# Designing a minibinder for a Cytophagaceae four helix bundle protein

The target is a four helix bundle protein from Cytophagaceae.

Target sequence: MKKKERKVEDLLVWQQAISVTNAIYLHFNSLQDFGFRNQIQRAAVSVSNNIAEGFYRKSDREFKRFLTIALGSMGELKSMLILAVHLKYISGTLQSILTDQLNQIGKMINSLINYLGREIERSK

Starting binder sequence: MSEERRRTIERVVERVLRERGIDLEEQVFDVVAAADDEPGFREVLFIDEEEFERIVRRVAERLLRE

A model of the two together, with the target as the first chain:
């Protein structure tokens, strides 16, 4: 039954988080600054992992909490992308493209948080 | 995806595009953000990215021909 088979991979915002994570791995995988590479790649994975963990919690309140944590990881990513340009690890063009993708994901996460907030109030 | 679900998503997209105006340069996922208070928003959350882009473009093109 399709209603009972919703999976996190069906969630649009999760798909977008995976897409930006793939881009982070593509562009940083050969970076010889292993500390920077490991940290930015971990921050990227943390976005999708927190979406997924919240999705599989049994409450909308917990989902909102994990979505808020995902927003923090996105802030870390944006900061590291700016730093990557200053360190000459990536171009300003690439930083702009990835930041735009992160901004779109952030808008979707905020919309989902707002939706869940209304669902929580409706169920009280 | 079921026909009922497709019609729901198309309705949400159409309503957003009519309210905000049709801007073909607008990023497709800004339509998602604009829809968060519309009936049927839940269905938009669970669509494949490429299918959603196709729906938005189809609805936008149809509205431009009106």
């Amino acid at each position: 039954m399709k209603k009972k088979e919703r999976k996190v991979e069906d969630l649009l915002v999760w798909q977008q988080a995976i897409s930006v994570t793939n881009a982070i791995y593509l562009h940083f995988n050969s970076l010889q600054d292993f500390g920077f590479r490991n940290q930015i790649q971990r921050a990227a994975v943390s976005v999708s992992n927190n979406i997924a963990e919240g999705f599989y919690r049994k409450s909308d309140r917990e989902f909102k909490r994990f979505l808020t944590i995902a927003l923090g990881s996105m802030g870390e990513l944006k900061s590291m992308l700016i730093l990557a340009v200053h360190l000459k690890y990536i171009s300003g063009t690439l930083q702009s493209i990835l930041t735009d993708q992160l901004n779109q994901i952030g808008k979707m996460i905020n919309s989902l948080i707002n939706y869940l907030g209304r669902e929580i109030e409706r169920s009280k | 995806m079921s026909e009922e679900r497709r019609r729901t998503i198309e309705r949400v997209v159409e309503r957003v595009l009519r309210e905000r105006g049709i801007d073909l340069e607008e990023q497709v996922f800004d339509v998602v953000a604009a829809a968060d208070d519309e009936p049927g928003f839940r269905e938009v959350l669970f669509i494949d990215e490429e299918e959603f882009e196709r729906i938005v473009r189809r609805v936008a093109e149809r509205l431009l021909r009106e």

All structures and outcomes here are computed predictions of the complex, not measurements.

1. What follows from changing the binder's F to V at position 41, where a ring on the third helix rests against the target's Y115? Predicted binding is far weaker, and the variant cannot be placed on the target with confidence. Valine is also hydrophobic, but it is short and branches close to the backbone, so it probably cannot replace the broad contact between two aromatic rings. The starting sequence remains the working design.

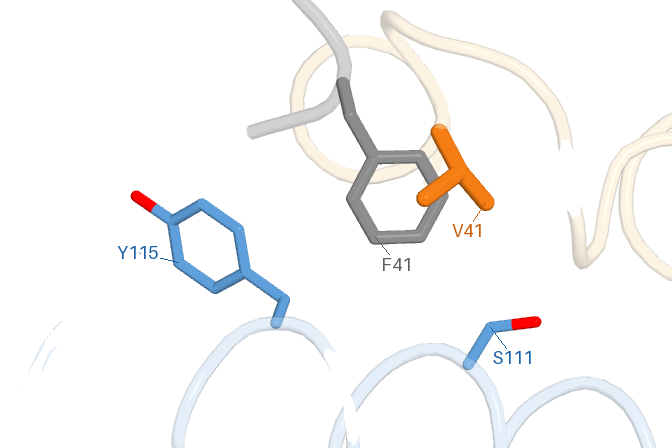
The edit F to V at position 41 beside target S111 and Y115, with the old side chain in gray, the new one in orange and target residues in blue. Dashes in these pictures mark polar contacts in a single prediction; the text counts only contacts that most of the models share.

2. Binder D36, on the second helix, lies against target S111 and makes a backbone hydrogen bond to R118. How does D to G at position 36 compare? Predicted binding is essentially unchanged, and the edit is not kept. Glycine gives up S111 but retains the backbone bond. Binder D37 gains a salt bridge to target R118 and binder A33 meets target K107, while binder R42 no longer leans on target Y115. These shifts may offset one another.

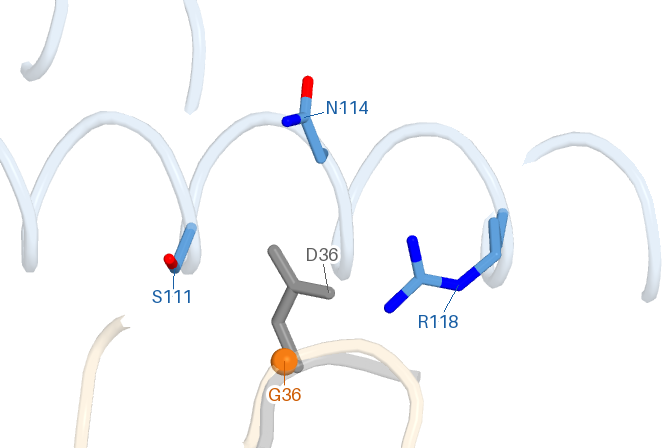
The edit D to G at position 36, with target S111, N114 and R118.

3. What is the effect of L to D at position 45, where the binder's leucine nestles against target L112 and Y115 and forms a backbone-to-backbone hydrogen bond with L12? The variant ranks far lower, with no reliable binding arrangement, and is dropped. Burying a carboxylate among hydrophobic side chains strips away its water without supplying a charged partner, which likely explains the loss.

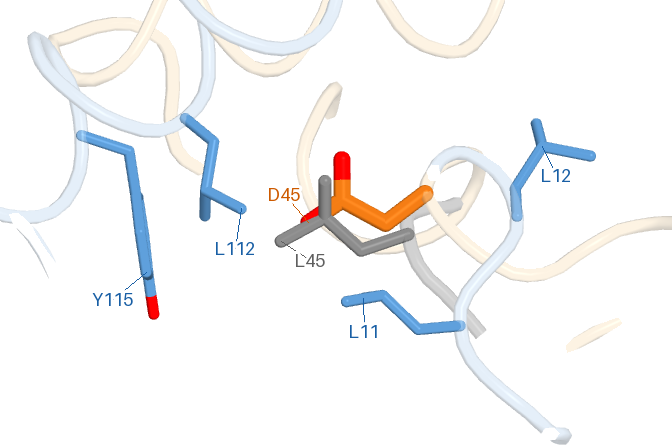
The edit L to D at position 45, laid onto the working design's pose, with target L11, L12, L112 and Y115.

4. How does the binder fare with F to L at position 41, again replacing the ring that meets target Y115? Predicted affinity falls sharply, no dependable complex emerges, and F41 stays. Leucine reaches farther than valine, yet neither substitutes for phenylalanine. The site seems to need the size or flat face of a ring as well as hydrophobicity.

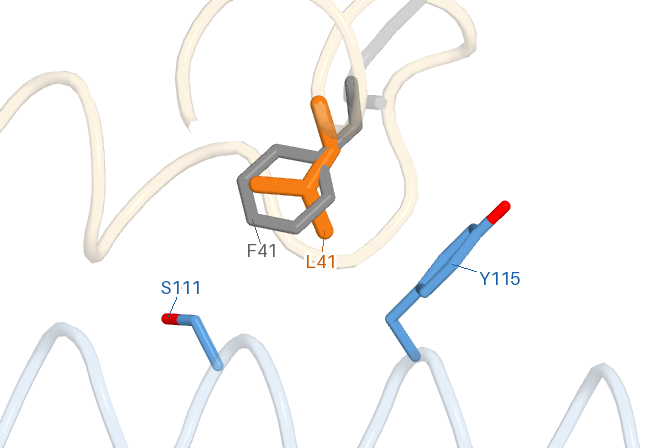
The edit F to L at position 41, with target S111 and Y115.

5. Binder F46 sits in a loop and contacts target R6, D10, L11 and F55. What does F to L at position 46 do? It gives a poorer predicted binder whose position on the target is uncertain, so it is set aside. A ring can lie along arginine while also meeting leucine and phenylalanine, and the smaller side chain probably spans this mixed surface less well.

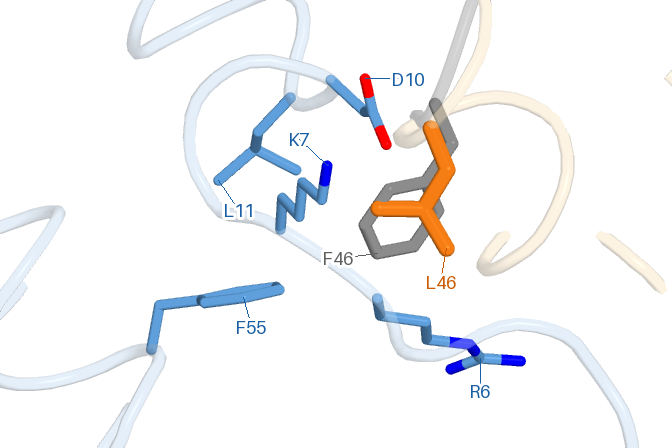
The edit F to L at position 46, with target R6, K7, D10, L11 and F55.

6. What comes of D to N at position 37, a binder loop residue that only grazes target R118? Predicted binding is stronger, and this becomes the working design. N37 makes a hydrogen bond to R118. Elsewhere, binder A33, I47 and F52 gain contacts with target K107, Q15 and L12 respectively, while binder F29 leaves target M108. Removing a negative charge beside arginine might seem costly, but the aspartate was hardly engaged. The benefit may come from the new bond or from the wider adjustment.

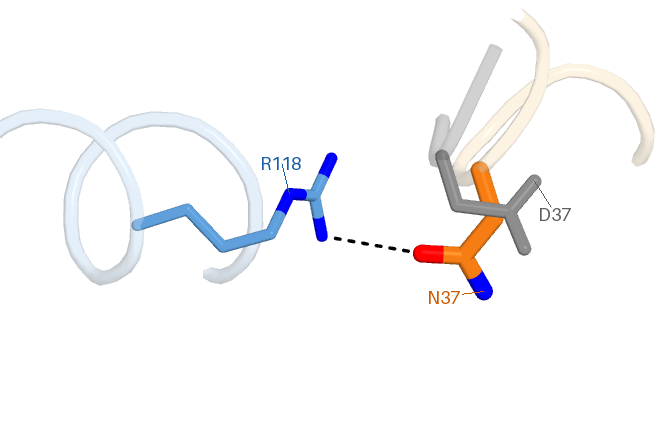
The edit D to N at position 37, with target R118.

7. Binder V32 touches target M108, and binder D36 touches target S111 and has its backbone bond to R118. What happens with V to F at position 32 together with D to E at position 36? Predicted affinity rises, and both edits enter the working design. F32 reaches target L12 and S111 as well as M108. E36 keeps the old contacts and adds hydrogen bonds to S111 and N114 and a salt bridge to R118. Binder F29 trades target L12 for Q104 and M108, and binder A33 loses target K107 and S111. Longer reach plausibly helps, but this trial cannot divide the credit between the edits.

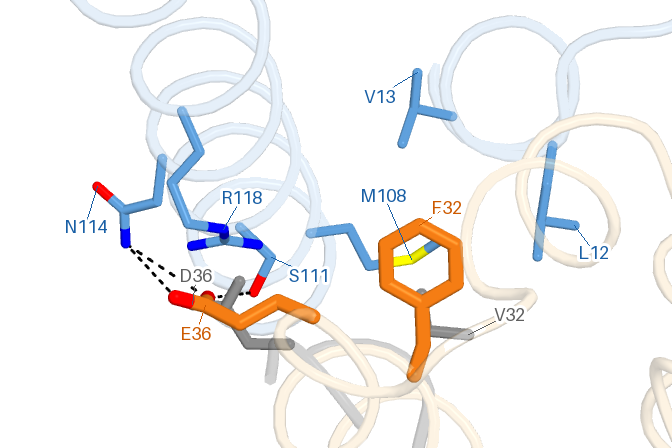
The edits V to F at position 32 and D to E at position 36, with target L12, V13, M108, S111, N114 and R118.

8. How does E to Q at position 43 affect the binder, whose glutamate forms a salt bridge with target R6? Predicted binding stays about level, and E43 is retained. Q43 has little contact with R6, while binder I47 gains a backbone-to-backbone hydrogen bond with target D10. Either the salt bridge contributes little, as is common when water competes for the charges, or the new bond compensates.

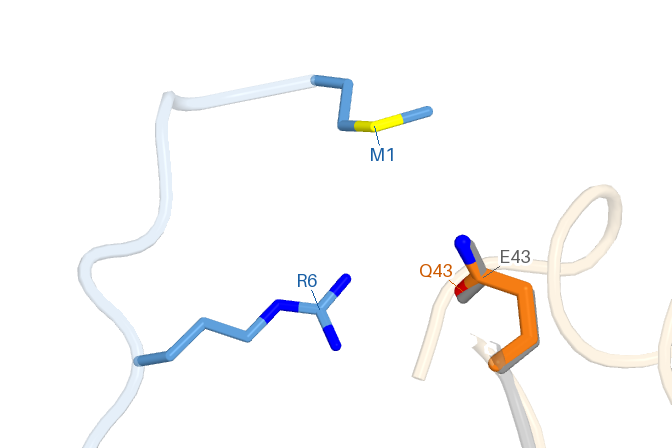
The edit E to Q at position 43, with target M1 and R6.

9. Binder F32 lies against target L12, M108 and S111. Where does F to Y at position 32 leave the design? It ranks about the same, so the edit is not adopted. Y32 keeps L12 and M108 but loses S111, and binder Q27 settles against target Q104. The ring appears to do much the same job, with the added hydroxyl tolerated but making no hydrogen bond to the target.

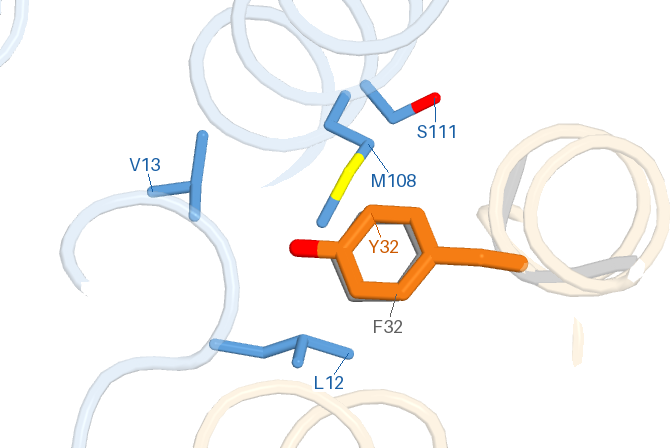
The edit F to Y at position 32, with target L12, V13, M108 and S111.

10. What results from D to W at position 30, where the binder's second helix has a salt bridge to target K107? The variant is a better predicted binder and becomes the working design. The salt bridge is gone, and W30 merely brushes target Q104. Binder A33 regains target K107 and a backbone hydrogen bond to S111. Binder F29 returns to target L12 but leaves M108, and binder F32 leaves target S111. Tryptophan's own contacts do not explain the gain, which may reflect a change in how the helix sits.

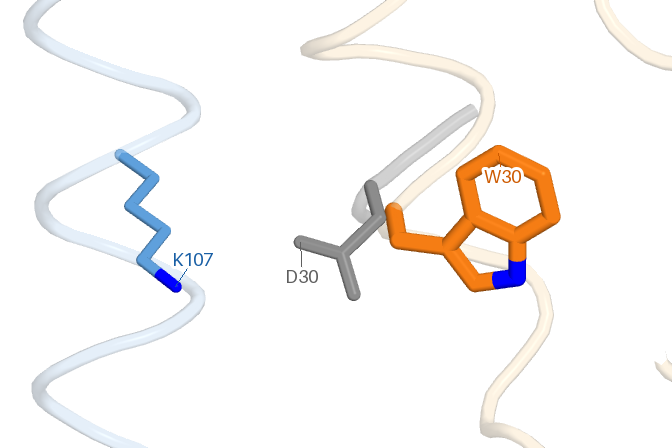
The edit D to W at position 30, with target K107.

11. Binder F29 rests on target L12 and Q16. What does F to Y at position 29 bring? Predicted binding is reduced, and F29 stays. Y29 keeps those contacts and adds target Q104 and M108, so touching more of the target does not guarantee a higher rank. Its hydroxyl makes no hydrogen bond to the target and may be costly to shield from water here.

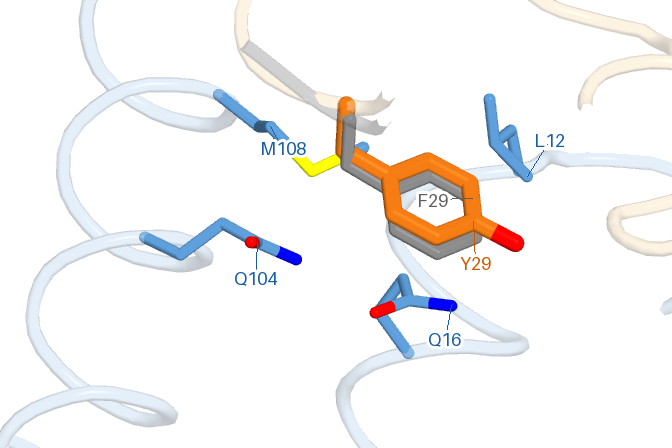
The edit F to Y at position 29, with target L12, Q16, Q104 and M108.

12. On the binder's first helix, R5 lies near the like charge of target R6. What is the outcome of R to I at position 5? Predicted binding is much weaker, with no trustworthy placement of the binder, and the edit is discarded. The contacts do not account for this, since removing a repulsion should help. Arginine may support the binder's own fold, or isoleucine may be poorly suited to this spot.

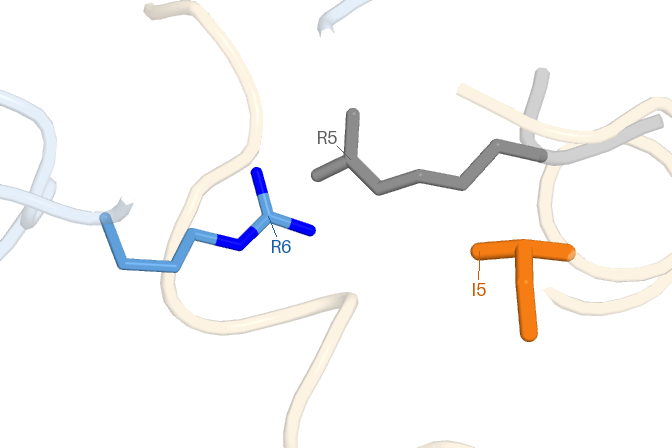
The edit R to I at position 5, with target R6.

13. Binder F32 now touches target L12 and M108. What happens with F to V at position 32, restoring the starting residue? There is little change in predicted affinity, and the working design keeps F32. V32 contacts only M108, while binder F41 picks up target S111. The ring thus seems dispensable. This suggests that E36 mattered more in trial 7, although W30 has been added since and the comparison is indirect.

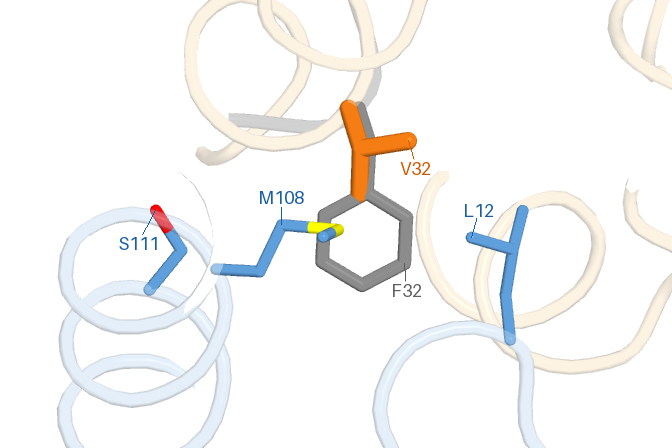
The edit F to V at position 32, with target L12, M108 and S111.

14. What about V to M at position 44, a residue on the binder's third helix that scarcely reaches target L12? Predicted binding is improved, and M44 joins the working design. Methionine is just as marginal a contact for L12, but binder F29 regains target M108. The effect is probably indirect: methionine favors helices more than valine does, and it may also adjust packing within the binder.

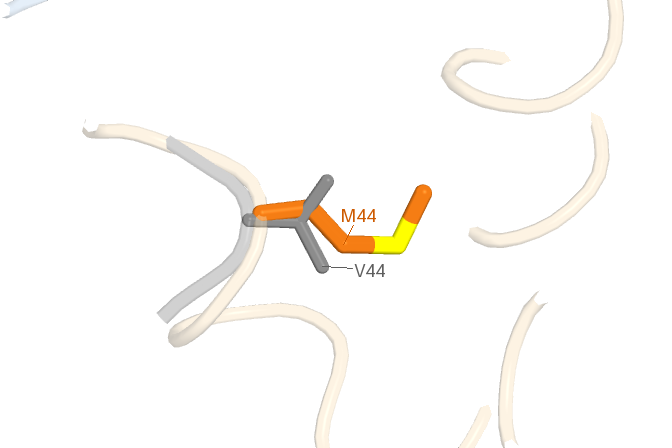
The edit V to M at position 44, with no target residue close enough to be drawn.

15. Binder I47, in a loop, lies against target L12 and makes backbone hydrogen bonds to D10 and Q15. Binder E49, on the fourth helix, has a backbone hydrogen bond to target Q15 and further hydrogen bonds to Q16 and S19. How does I to D at position 47 with E to D at position 49 turn out? Predicted affinity drops steeply, no convincing complex is found, and neither edit is kept. D47 would put a negative charge against hydrophobic L12 and near acidic D10, a plausible cause, though this pair alone cannot establish it.

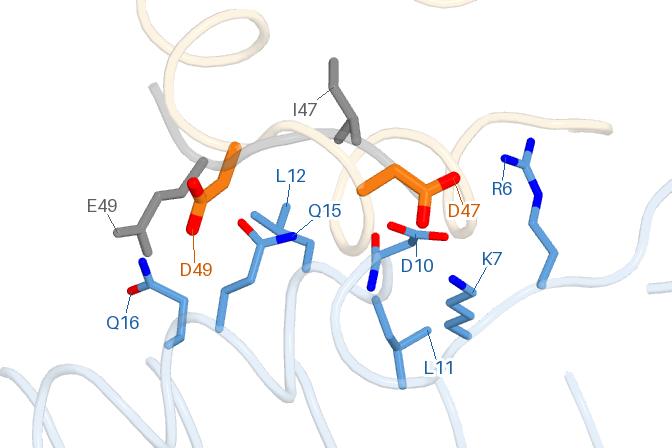
The edits I to D at position 47 and E to D at position 49, laid onto the working design's pose, with target R6, K7, D10, L11, L12, Q15 and Q16.

16. What does E to D at position 49 do alone, shortening the binder residue that bonds to target Q15, Q16 and S19? Predicted binding is practically unchanged, and E49 remains. D49 loses S19 but keeps the bonds to Q15 and Q16 and sits against Q15. The S19 bond therefore looks optional, and the loss in trial 15 points to D47, by itself or in combination.

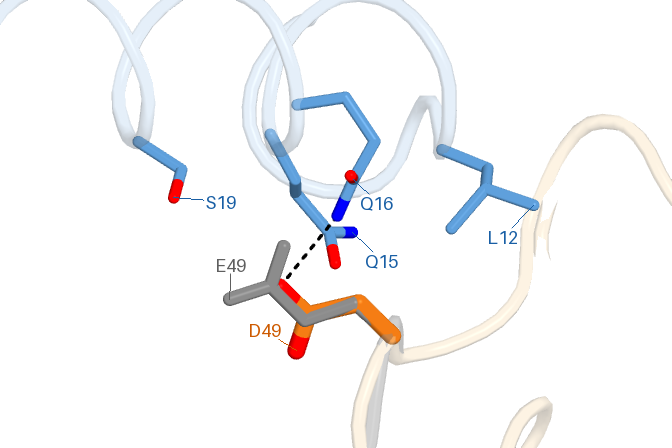
The edit E to D at position 49, with target L12, Q15, Q16 and S19.

17. Binder L45 meets target L112 and Y115 and bonds to the backbone of L12, while binder E49 bonds to target Q15, Q16 and S19. How does L to F at position 45 with E to T at position 49 compare? The variant ranks about level with the working design and is not carried forward. F45 preserves leucine's contacts, and T49 bonds to Q15 and Q16 but not S19. Binder F32, E36 and F41 gain contacts with target L112, R118 and S111 respectively, while binder F29 loses target M108. Each site plausibly keeps the chemistry it needs, though opposing effects could be cancelling.

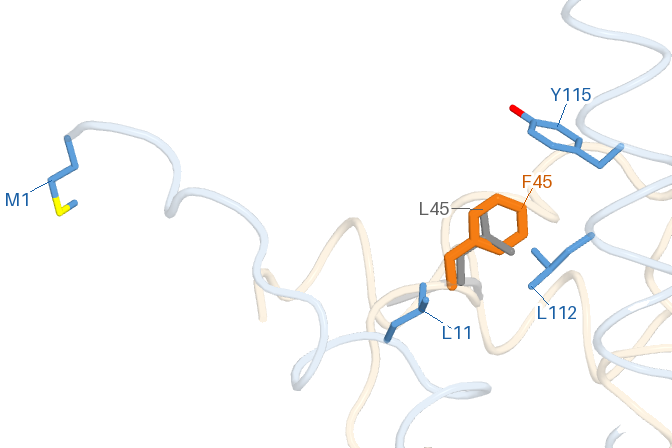
The edit L to F at position 45, with target M1, L11, L112 and Y115.

The best design is the one reached in trial 14, carrying W30, F32, E36, N37 and M44. It is a far better predicted binder than the starting design, and its interface is modelled with confidence.

Final binder sequence: MSEERRRTIERVVERVLRERGIDLEEQVFWVFAAAENEPGFREMLFIDEEEFERIVRRVAERLLRE

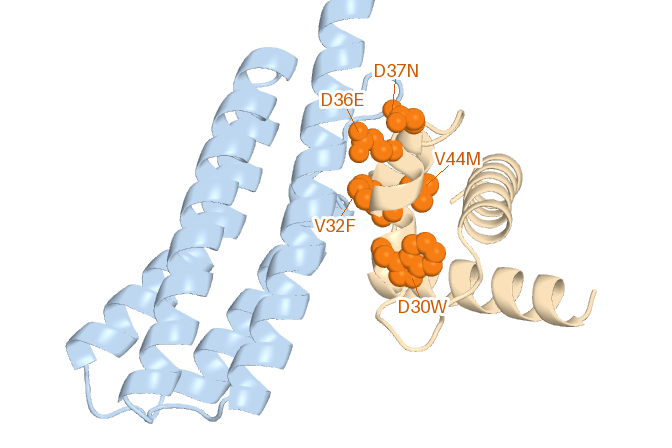
The whole final complex, with the target in pale blue, the binder in pale orange and side chains that differ from the start as orange spheres.

The predictions favor a hydrophobic center built on the binder's third helix and the loop after it. This means a ring at position 41 against target Y115, a bulky nonpolar residue at 45 against target L112 and Y115, a ring at 46 against target R6, L11 and F55, and isoleucine at 47 against target L12. Backbone hydrogen bonds from binder positions 45 and 47 appear to hold this stretch in place. Near target L12 and M108, phenylalanine is preferred to tyrosine at binder position 29, while position 32 accepts valine, phenylalanine or tyrosine.

Around that center, the predictions favor polar residues that reach target S111, N114 and R118, as binder E36 and N37 do. Binder position 49 tolerates shorter polar side chains that still bond to target Q15 and Q16. Binder W30 and M44 are favored despite little direct contact, whereas the salt bridges to target R6 and K107 appear expendable. The edits to avoid are smaller aliphatic side chains at binder positions 41 and 46, aspartate at 45 and probably 47, tyrosine at 29, and isoleucine in place of R5.